The target is a cysteine peptidase family C39 domain-containing protein from Fundidesulfovibrio agrisoli, possibly a single domain of it. The binder is a 118-residue nanobody (VHH), numbered sequentially rather than by an antibody scheme.

Target sequence: MTQFQLNSGLICYVLVARHFHEDITPESLVHKYSIVESNLDPSVLVRIAREGGFKCKMATLDWKKLFRVGEAFPIIARFNDGRYVILSGVRGEAQSGDVALIDPSSGNYQFQFYTREQLEAAWSGQAMMI

Starting binder: EVQLQASGGGLVQPGGSLRLSCAASGITVSDYVMSWYRQAPGKQREVVATIFSSGFKFYQDSVEGRFTISRDMAKNTVYLQMNSLKPEDTAVYFCNAQLGGSDRREYWGQGTQVTVSS

Predicted starting complex, target first:
């Protein structure tokens, strides 16, 4: 088992931090915090982000709330299997819309659109908001 | 009618810079997920950079730190600033616009050739 392939939470944090113009790498965070876990606990990720200068918190969201959060995107979501993904925005309306997401564990740097059914099958609403 | 007009390609030496432009008509660029793709000879077309309607930007790992995607709402135009160019960046670059939801739409611009060689 390789830690780098399973540290989707660090990758999501790095991508969001770079969006806010921070110059960090996943390797630097693994080293600085002596990370040995493959599935990063949300409390550890929040601590890393706060020590990096961000105001962040864990929240529980659902499909309808995603269409009401407006400018809170991007959001780091923790899927039921412990993977982290970035929710990049919503499209359309809650009844028939979808969410754009980036899954670092999927290998490619392509975004995807998930329907409500696809998202709810994988996600129970645990999110880190920065 | 939707049109995406890509421009700004050319021949440049390694280490040089280019700025690609994608002027859009028939859509508003902030309502769409806007991307730059590239295709080198014999390769599959690949996404290089994306700017989501929220303003969140995402880059292919090989271009992170060298390329910057941006948009100008007044000109309804998306840009790709390409710095520190390498021979492996040689490709035809395409502008793409995507809209999800119940009324899914996807539009492609013409390609613009970028060639990086000494």
């Amino acid at each position: 088992m390789t830690q780098f392939q399973l540290n989707s939470g660090l990758i999501c944090y790095v991508l969001v931090a770079r969006h806010f113009h921070e110059d960090i790498t996943p390797e630097s965070l693994v080293h600085k915090y002596s990370i040995v876990e493959s599935n990063l606990d949300p409390s550890v990720l929040v601590r890393i982000a706060r020590e990096g200068g961000f105001k962040c918190k864990m929240a529980t969201l659902d499909w309808k709330k995603l269409f009401r959060v407006g400018e809170a995107f991007p959001i780091i979501a923790r899927f039921n299997d412990g993977r982290y993904v970035i929710l990049s925005g919503v499209r359309g309306e809650a009844q028939s819309g979808d969410v754009a997401l980036i899954d670092p564990s999927s290998g490619n740097y392509q975004f995807q659109f998930y329907t409500r059914e696809q998202l709810e099958a994988a996600w129970s609403g645990q999110a880190m908001m920065i | 009618e939707v049109q995406l007009q890509a421009s700004g390609g050319g021949l440049v030496q390694p280490g040089g810079s280019l700025r690609l432009s994608c002027a859009a008509s028939g859509i508003t660029v902030s309502d769409y997920v806007m991307s730059w793709y590239r295709q080198a000879p014999g390769k599959q077309r690949e996404v290089v950079a994306t700017i989501f309607s929220s303003g969140f930007k995402f880059y292919q790992d090989s271009v992170e730190g060298r390329f910057t995607i941006s948009r100008d709402m007044a000109k309804n135009t998306v840009y790709l600033q390409m710095n520190s160019l390498k021979p492996e960046d040689t490709a035809v670059y395409f502008c793409n616009a995507q809209l999800g939801g119940s009324d899914r739409r996807e539009y492609w611009g013409q390609g613009t050739q970028v060639t990086v060689s000494s």

The site on the target spans a helix (L15, R18, H19), strands (I86, S88, R91, D98, A100, I102, F113) and loops (including P74, Y109, Q110 and F111). In the starting model, binder CDR2 residues F52, F56 and F58 cover a largely hydrophobic surface around target I102, while CDR3 reaches target R91, D98 and F111. All structures and binding outcomes here are computed predictions, with no experimental measurements behind them. Each round modifies the parent sequence, the best design up to that point.

## Round 1: S53D and Q98R

For S53D in CDR2 with Q98R in CDR3, the prediction is that binding goes up. Binder Q98 packs against target F111 alone, whereas R98 reaches both F111 and F113, as suits a long side chain whose guanidinium can lie against aromatic rings. Binder S53 has no stable contact, and D53 only grazes target V90 and R91, although it brings a negative charge near that arginine. Binder Y37 also gains a hydrogen bond to target Q110. The contributions of the two substitutions cannot be separated, and both enter the parent sequence.

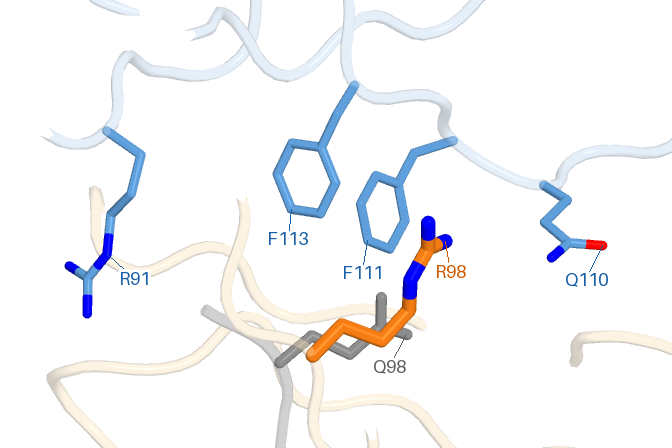
Q98R beside target R91, Q110, F111 and F113, with the old side chain gray, the new one orange and target residues blue. Here and below, any dashes link polar atoms that lie close in one sampled model; the description keeps to bonds found in a majority of the models.

## Round 2: D53S and F58I

In the modelled complex, the D53S/F58I variant binds far less favorably than the parent sequence. No reliable pose emerges, so only the former contacts are known. In CDR2, binder F58 rests on target L15, I102 and Y109, and isoleucine keeps its hydrophobic character in a smaller, branched form. D53S removes the charge near target R91. Since the starting binder docks with S53, serine alone is an incomplete explanation. The parent sequence is retained.

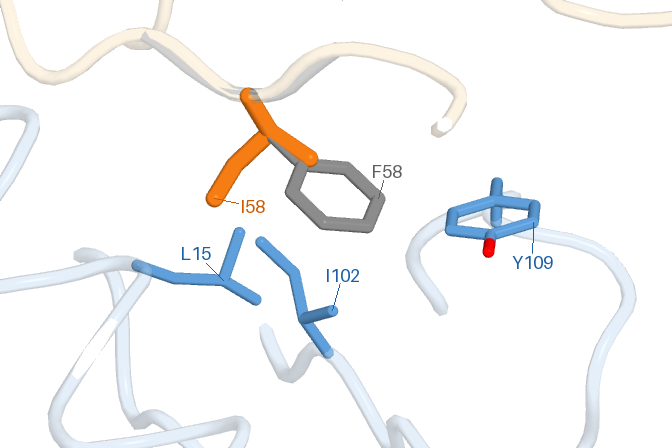
F58I overlaid on the parent pose, with target L15, I102 and Y109.

## Round 3: F52E and G101Q

F52E with G101Q is predicted to make the binder much less potent at binding the target. The variant cannot be placed with confidence. Binder F52 lies at the center of the interface against target S88, A100, I102 and F111, where a glutamate would probably bury a charge without a partner. In CDR3, binder G101 hydrogen-bonds through its backbone to target D98, and a side chain could disturb that geometry. Neither substitution is kept.

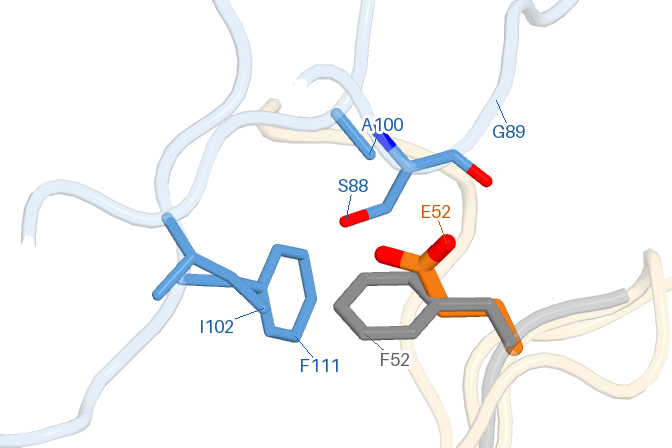
F52E overlaid on the parent pose, with target S88, A100, I102 and F111.

## Round 4: V33I and D53S

The computed outcome of V33I with D53S is a large loss of binding, with no dependable pose. Binder V33, in CDR1, packs against target F111 and F113, and an extra carbon may crowd those rings. D53S again removes the acid near target R91. Its presence in two unfavorable variants suggests that the aspartate matters more than its light contact implies, although each carries a second change. The parent sequence stands.

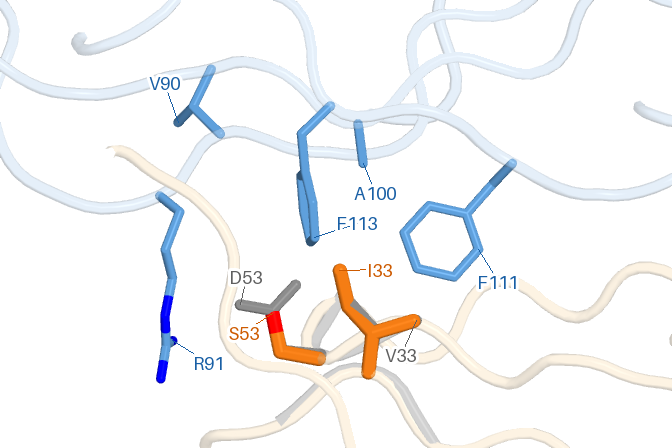
V33I and D53S overlaid on the parent pose, with target V90, R91, F111 and F113.

## Round 5: Y59V and G101K

As far as predicted binding goes, Y59V with G101K is strongly detrimental. The model finds no convincing pose. Binder Y59, in CDR2, only brushes target Y109, so its contacts explain little. Lysine at binder position 101 might seem a good partner for target D98, but the existing bond uses the glycine backbone. As with glutamine, a side chain may restrict the loop conformation that this bond needs. Both substitutions are dropped.

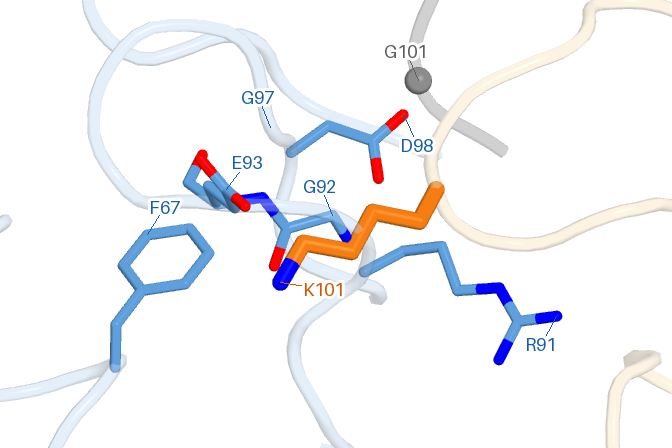
G101K overlaid on the parent pose, with target R91, E93, G97 and D98.

## Round 6: F58G and L99I

With F58G and L99I, predicted binding is sharply diminished, and the pose becomes uncertain. Glycine removes the whole side chain that covers target L15, I102 and Y109, probably leaving this hydrophobic patch unfilled. Binder L99, in CDR3, packs against target R91, and isoleucine moves its branch closer to the backbone. F58G is the more drastic chemical change, but its effect is not isolated. The parent sequence is unchanged.

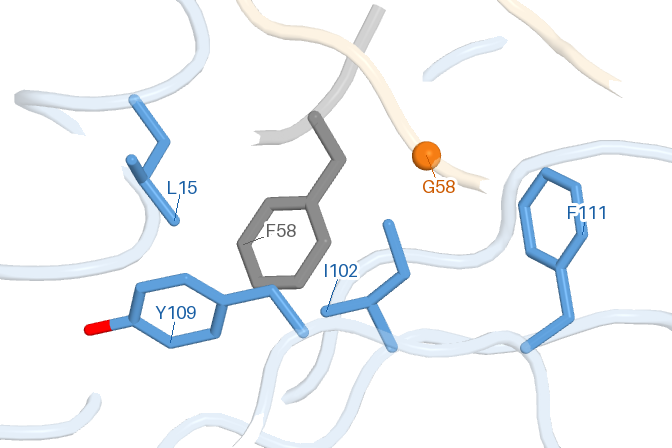
F58G beside target L15, I102, Y109 and F111.

## Round 7: S54N and F58M

For S54N with F58M, both in CDR2, the prediction is that binding rises. Binder N54 preserves the hydrogen bond that serine makes to the backbone of target S88. Binder M58 contacts the same target residues as phenylalanine, L15, I102 and Y109, suggesting that a flexible nonpolar chain can serve this patch without a ring.

Elsewhere, binder D61 gains a hydrogen bond to target Y109, while binder F56 stops packing on target I102 and binder L99 on target R91. These mixed changes do not clearly account for the improvement. Both substitutions are carried forward.

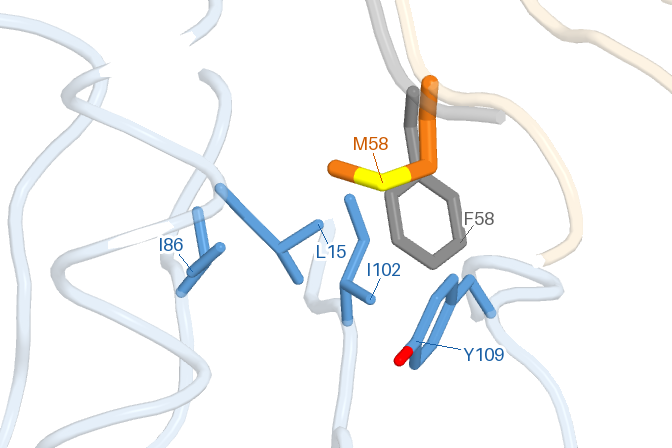
F58M beside target L15, I86, I102 and Y109.

## Round 8: S35R and D53Y

In the modelled complex, the S35R/D53Y variant binds much less favorably than the parent sequence. It has no trustworthy pose. In the current parent, binder D53 forms a salt bridge with target R91, which neutral tyrosine cannot reproduce. Binder S35, in CDR1, makes only marginal contact with target F111, and there may be too little room for an arginine. Neither change is adopted.

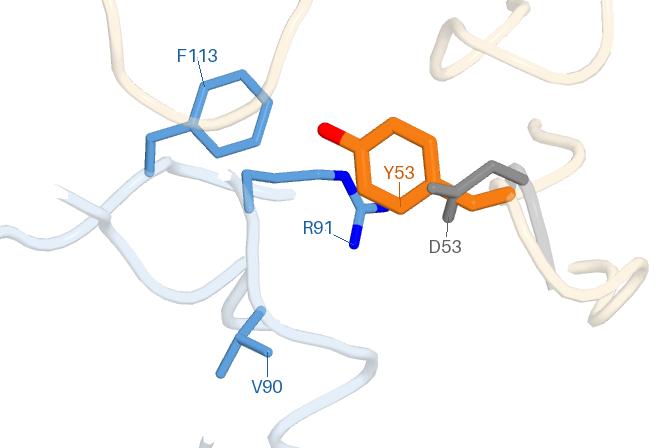
D53Y overlaid on the parent pose, with target V90, R91 and F113.

## Round 9: G55S and R98Y

G55S with R98Y is expected to leave the binder far less potent at binding the target, and no pose is well supported. Binder R98 lies against target F111 and F113. Tyrosine could in principle stack there, but it lacks the charge and flexibility of arginine. Binder G55 only skims target H19, so any cost of serine may arise from the shape of CDR2 rather than a lost contact. The parent sequence remains.

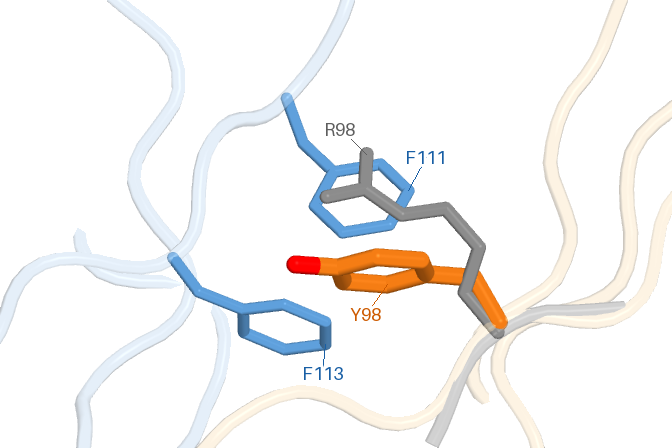
R98Y overlaid on the parent pose, with target F111 and F113.

## Round 10: V33L and F56N

The predicted outcome of V33L with F56N is a steep loss of binding. The position of the binder is left unresolved. In the parent, binder F56 spans target H19, P74, I86 and S88, a surface that small, polar asparagine is unlikely to cover. Binder V33 now packs only on target F111, and leucine, like isoleucine, adds bulk that may not fit. The pair is discarded.

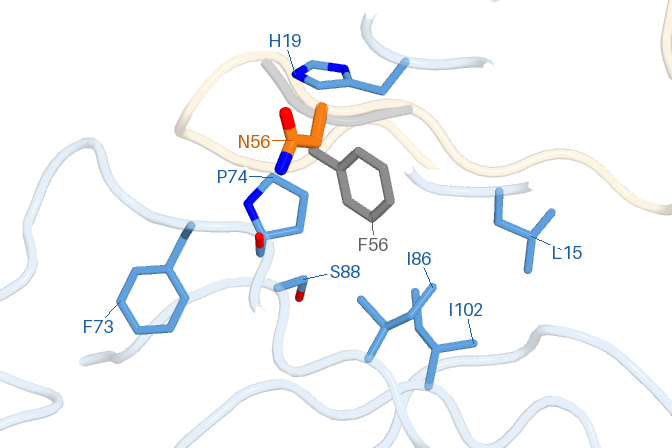
F56N overlaid on the parent pose, with target H19, P74, I86 and S88.

## Round 11: R98S and G100S

For modelled binding, the CDR3 pair R98S and G100S is highly detrimental. Binder R98 packs on target F111 and F113, whereas S98 holds no persistent contact, consistent with a side chain too short to reach the rings. Binder G100 lightly touches target R91, D98 and F113, but S100 grazes target G70 and V90 instead. This change of neighbors suggests that the loop or the whole binder has shifted. The parent sequence is kept.

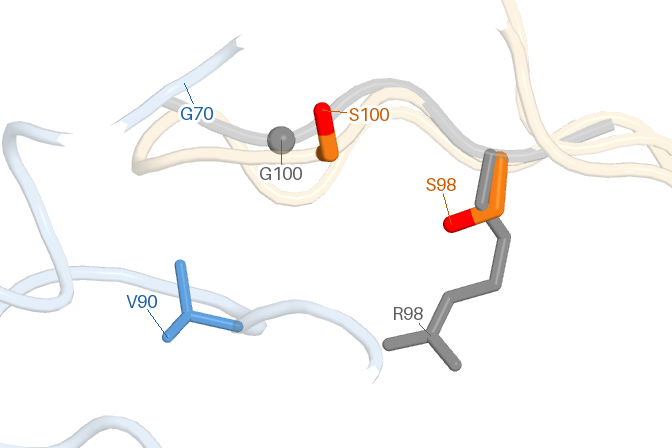
G100S and R98S, with the parent binder overlaid on the new pose beside target G70 and V90.

## Round 12: D53M and Y59W

With D53M and Y59W, computed binding is greatly diminished, and no reliable complex forms in the model. Methionine could pack along target R91 but cannot replace the salt bridge made by binder D53. Tryptophan enlarges binder position 59, where tyrosine has only slight contact with target Y109. The lost charge pair is a plausible cause, although the larger ring may contribute. Neither substitution advances.

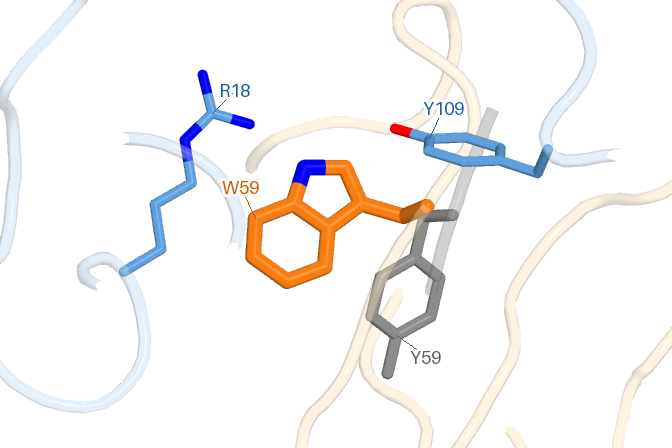
Y59W beside target R18 and Y109.

## Round 13: V33L and D53E

For V33L with D53E, the prediction is that binding falls steeply. The docking is again uncertain. Both substitutions are conservative, but each adds a carbon. Glutamate retains the charge that binder D53 presents to target R91, though perhaps at an unsuitable distance, and leucine may crowd target F111. Because V33L also appears in round 10, this result does not establish that glutamate itself is poorly tolerated. The parent sequence carries on.

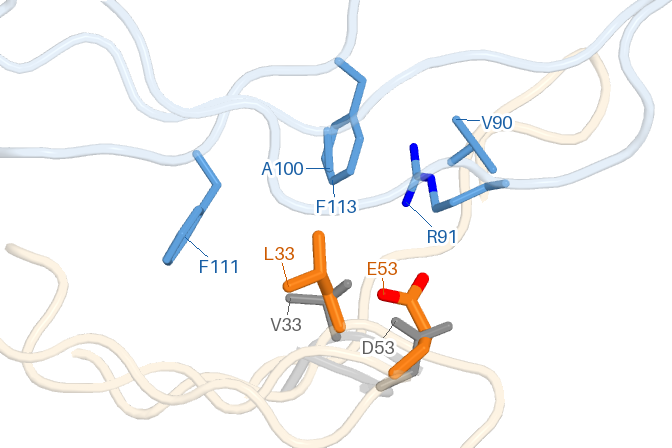
V33L and D53E beside target V90, R91, F111 and F113.

## Round 14: F52T and R98F

In the modelled complex, the F52T/R98F variant binds far less favorably than the parent sequence and lacks a credible pose. Threonine is probably too small to fill the space that binder F52 occupies among target S88, A100, I102 and F111. Phenylalanine at binder position 98, like tyrosine, offers target F111 and F113 a rigid ring in place of a flexible cation. Both changes affect packing on target F111, and neither is retained.

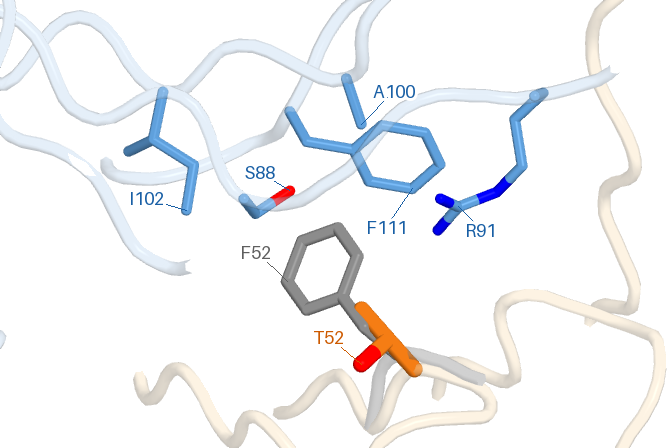
F52T overlaid on the parent pose, with target S88, A100, I102 and F111.

## Round 15: M58I and R104P

M58I with R104P is predicted to make the binder more potent at binding the target. Binder I58 maintains the packing of methionine on target L15, I102 and Y109. Isoleucine is therefore compatible with this patch, and the loss in round 2 more likely reflects D53S or the different sequence background.

In CDR3, binder R104 forms a salt bridge with target D98 and a hydrogen bond to the backbone of target F113, while P104 makes no lasting contact. However, binder L99 gains a backbone hydrogen bond to target R91, binder S102 bonds to the backbone of target S96, and binder D53 adds packing on target R91. Proline may favor a loop shape that repays the lost contacts, though its effect is not separated from that of M58I. Both substitutions are kept.

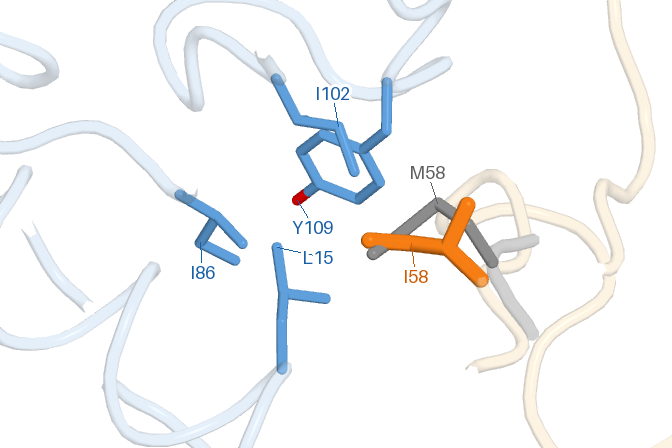
M58I beside target L15, I86, I102 and Y109.

## Design outcome and target preferences

The round 15 variant is the best design overall, with a confidently modelled interface and much better predicted binding than the start. It carries S53D, S54N, F58I, Q98R and R104P.

Final binder: EVQLQASGGGLVQPGGSLRLSCAASGITVSDYVMSWYRQAPGKQREVVATIFDNGFKIYQDSVEGRFTISRDMAKNTVYLQMNSLKPEDTAVYFCNARLGGSDPREYWGQGTQVTVSS

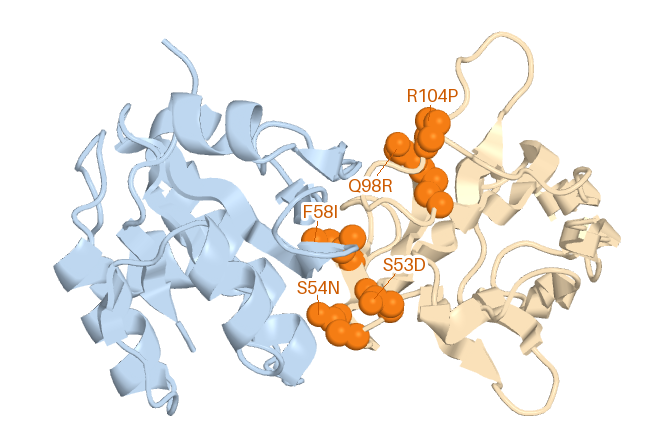
The whole final complex, with the target pale blue, the binder pale orange and side chains that differ from the start as orange spheres.

Because every round changes two residues, preferences at individual positions are inferences. The predictions favor a hydrophobic CDR2 core, with phenylalanine at binder position 52 against target A100, I102 and F111, and at 56 against target H19, P74 and I86. Position 58 suits a substantial nonpolar side chain, aromatic or not, over target L15, I102 and Y109. Target F111 is best served by a compact valine at binder position 33 and by arginine at 98, which also reaches target F113.

Around this core, the models favor aspartate at binder position 53 opposite target R91, and a small polar residue at 54 bonding to the backbone of target S88. CDR3 engages target R91 and D98 through its backbone, with glycines retained at binder positions 100 and 101, and the R104 salt bridge appears dispensable. The framework completes the interface, with binder Y37, D61 and E64 meeting target Q110, Y109 and R18, respectively.

The predictions argue against small or polar replacements at binder positions 52 and 56, glycine at 58, added bulk at 33, loss of the acid at 53, serine or aromatic rings at 98, and side chains on the CDR3 glycines.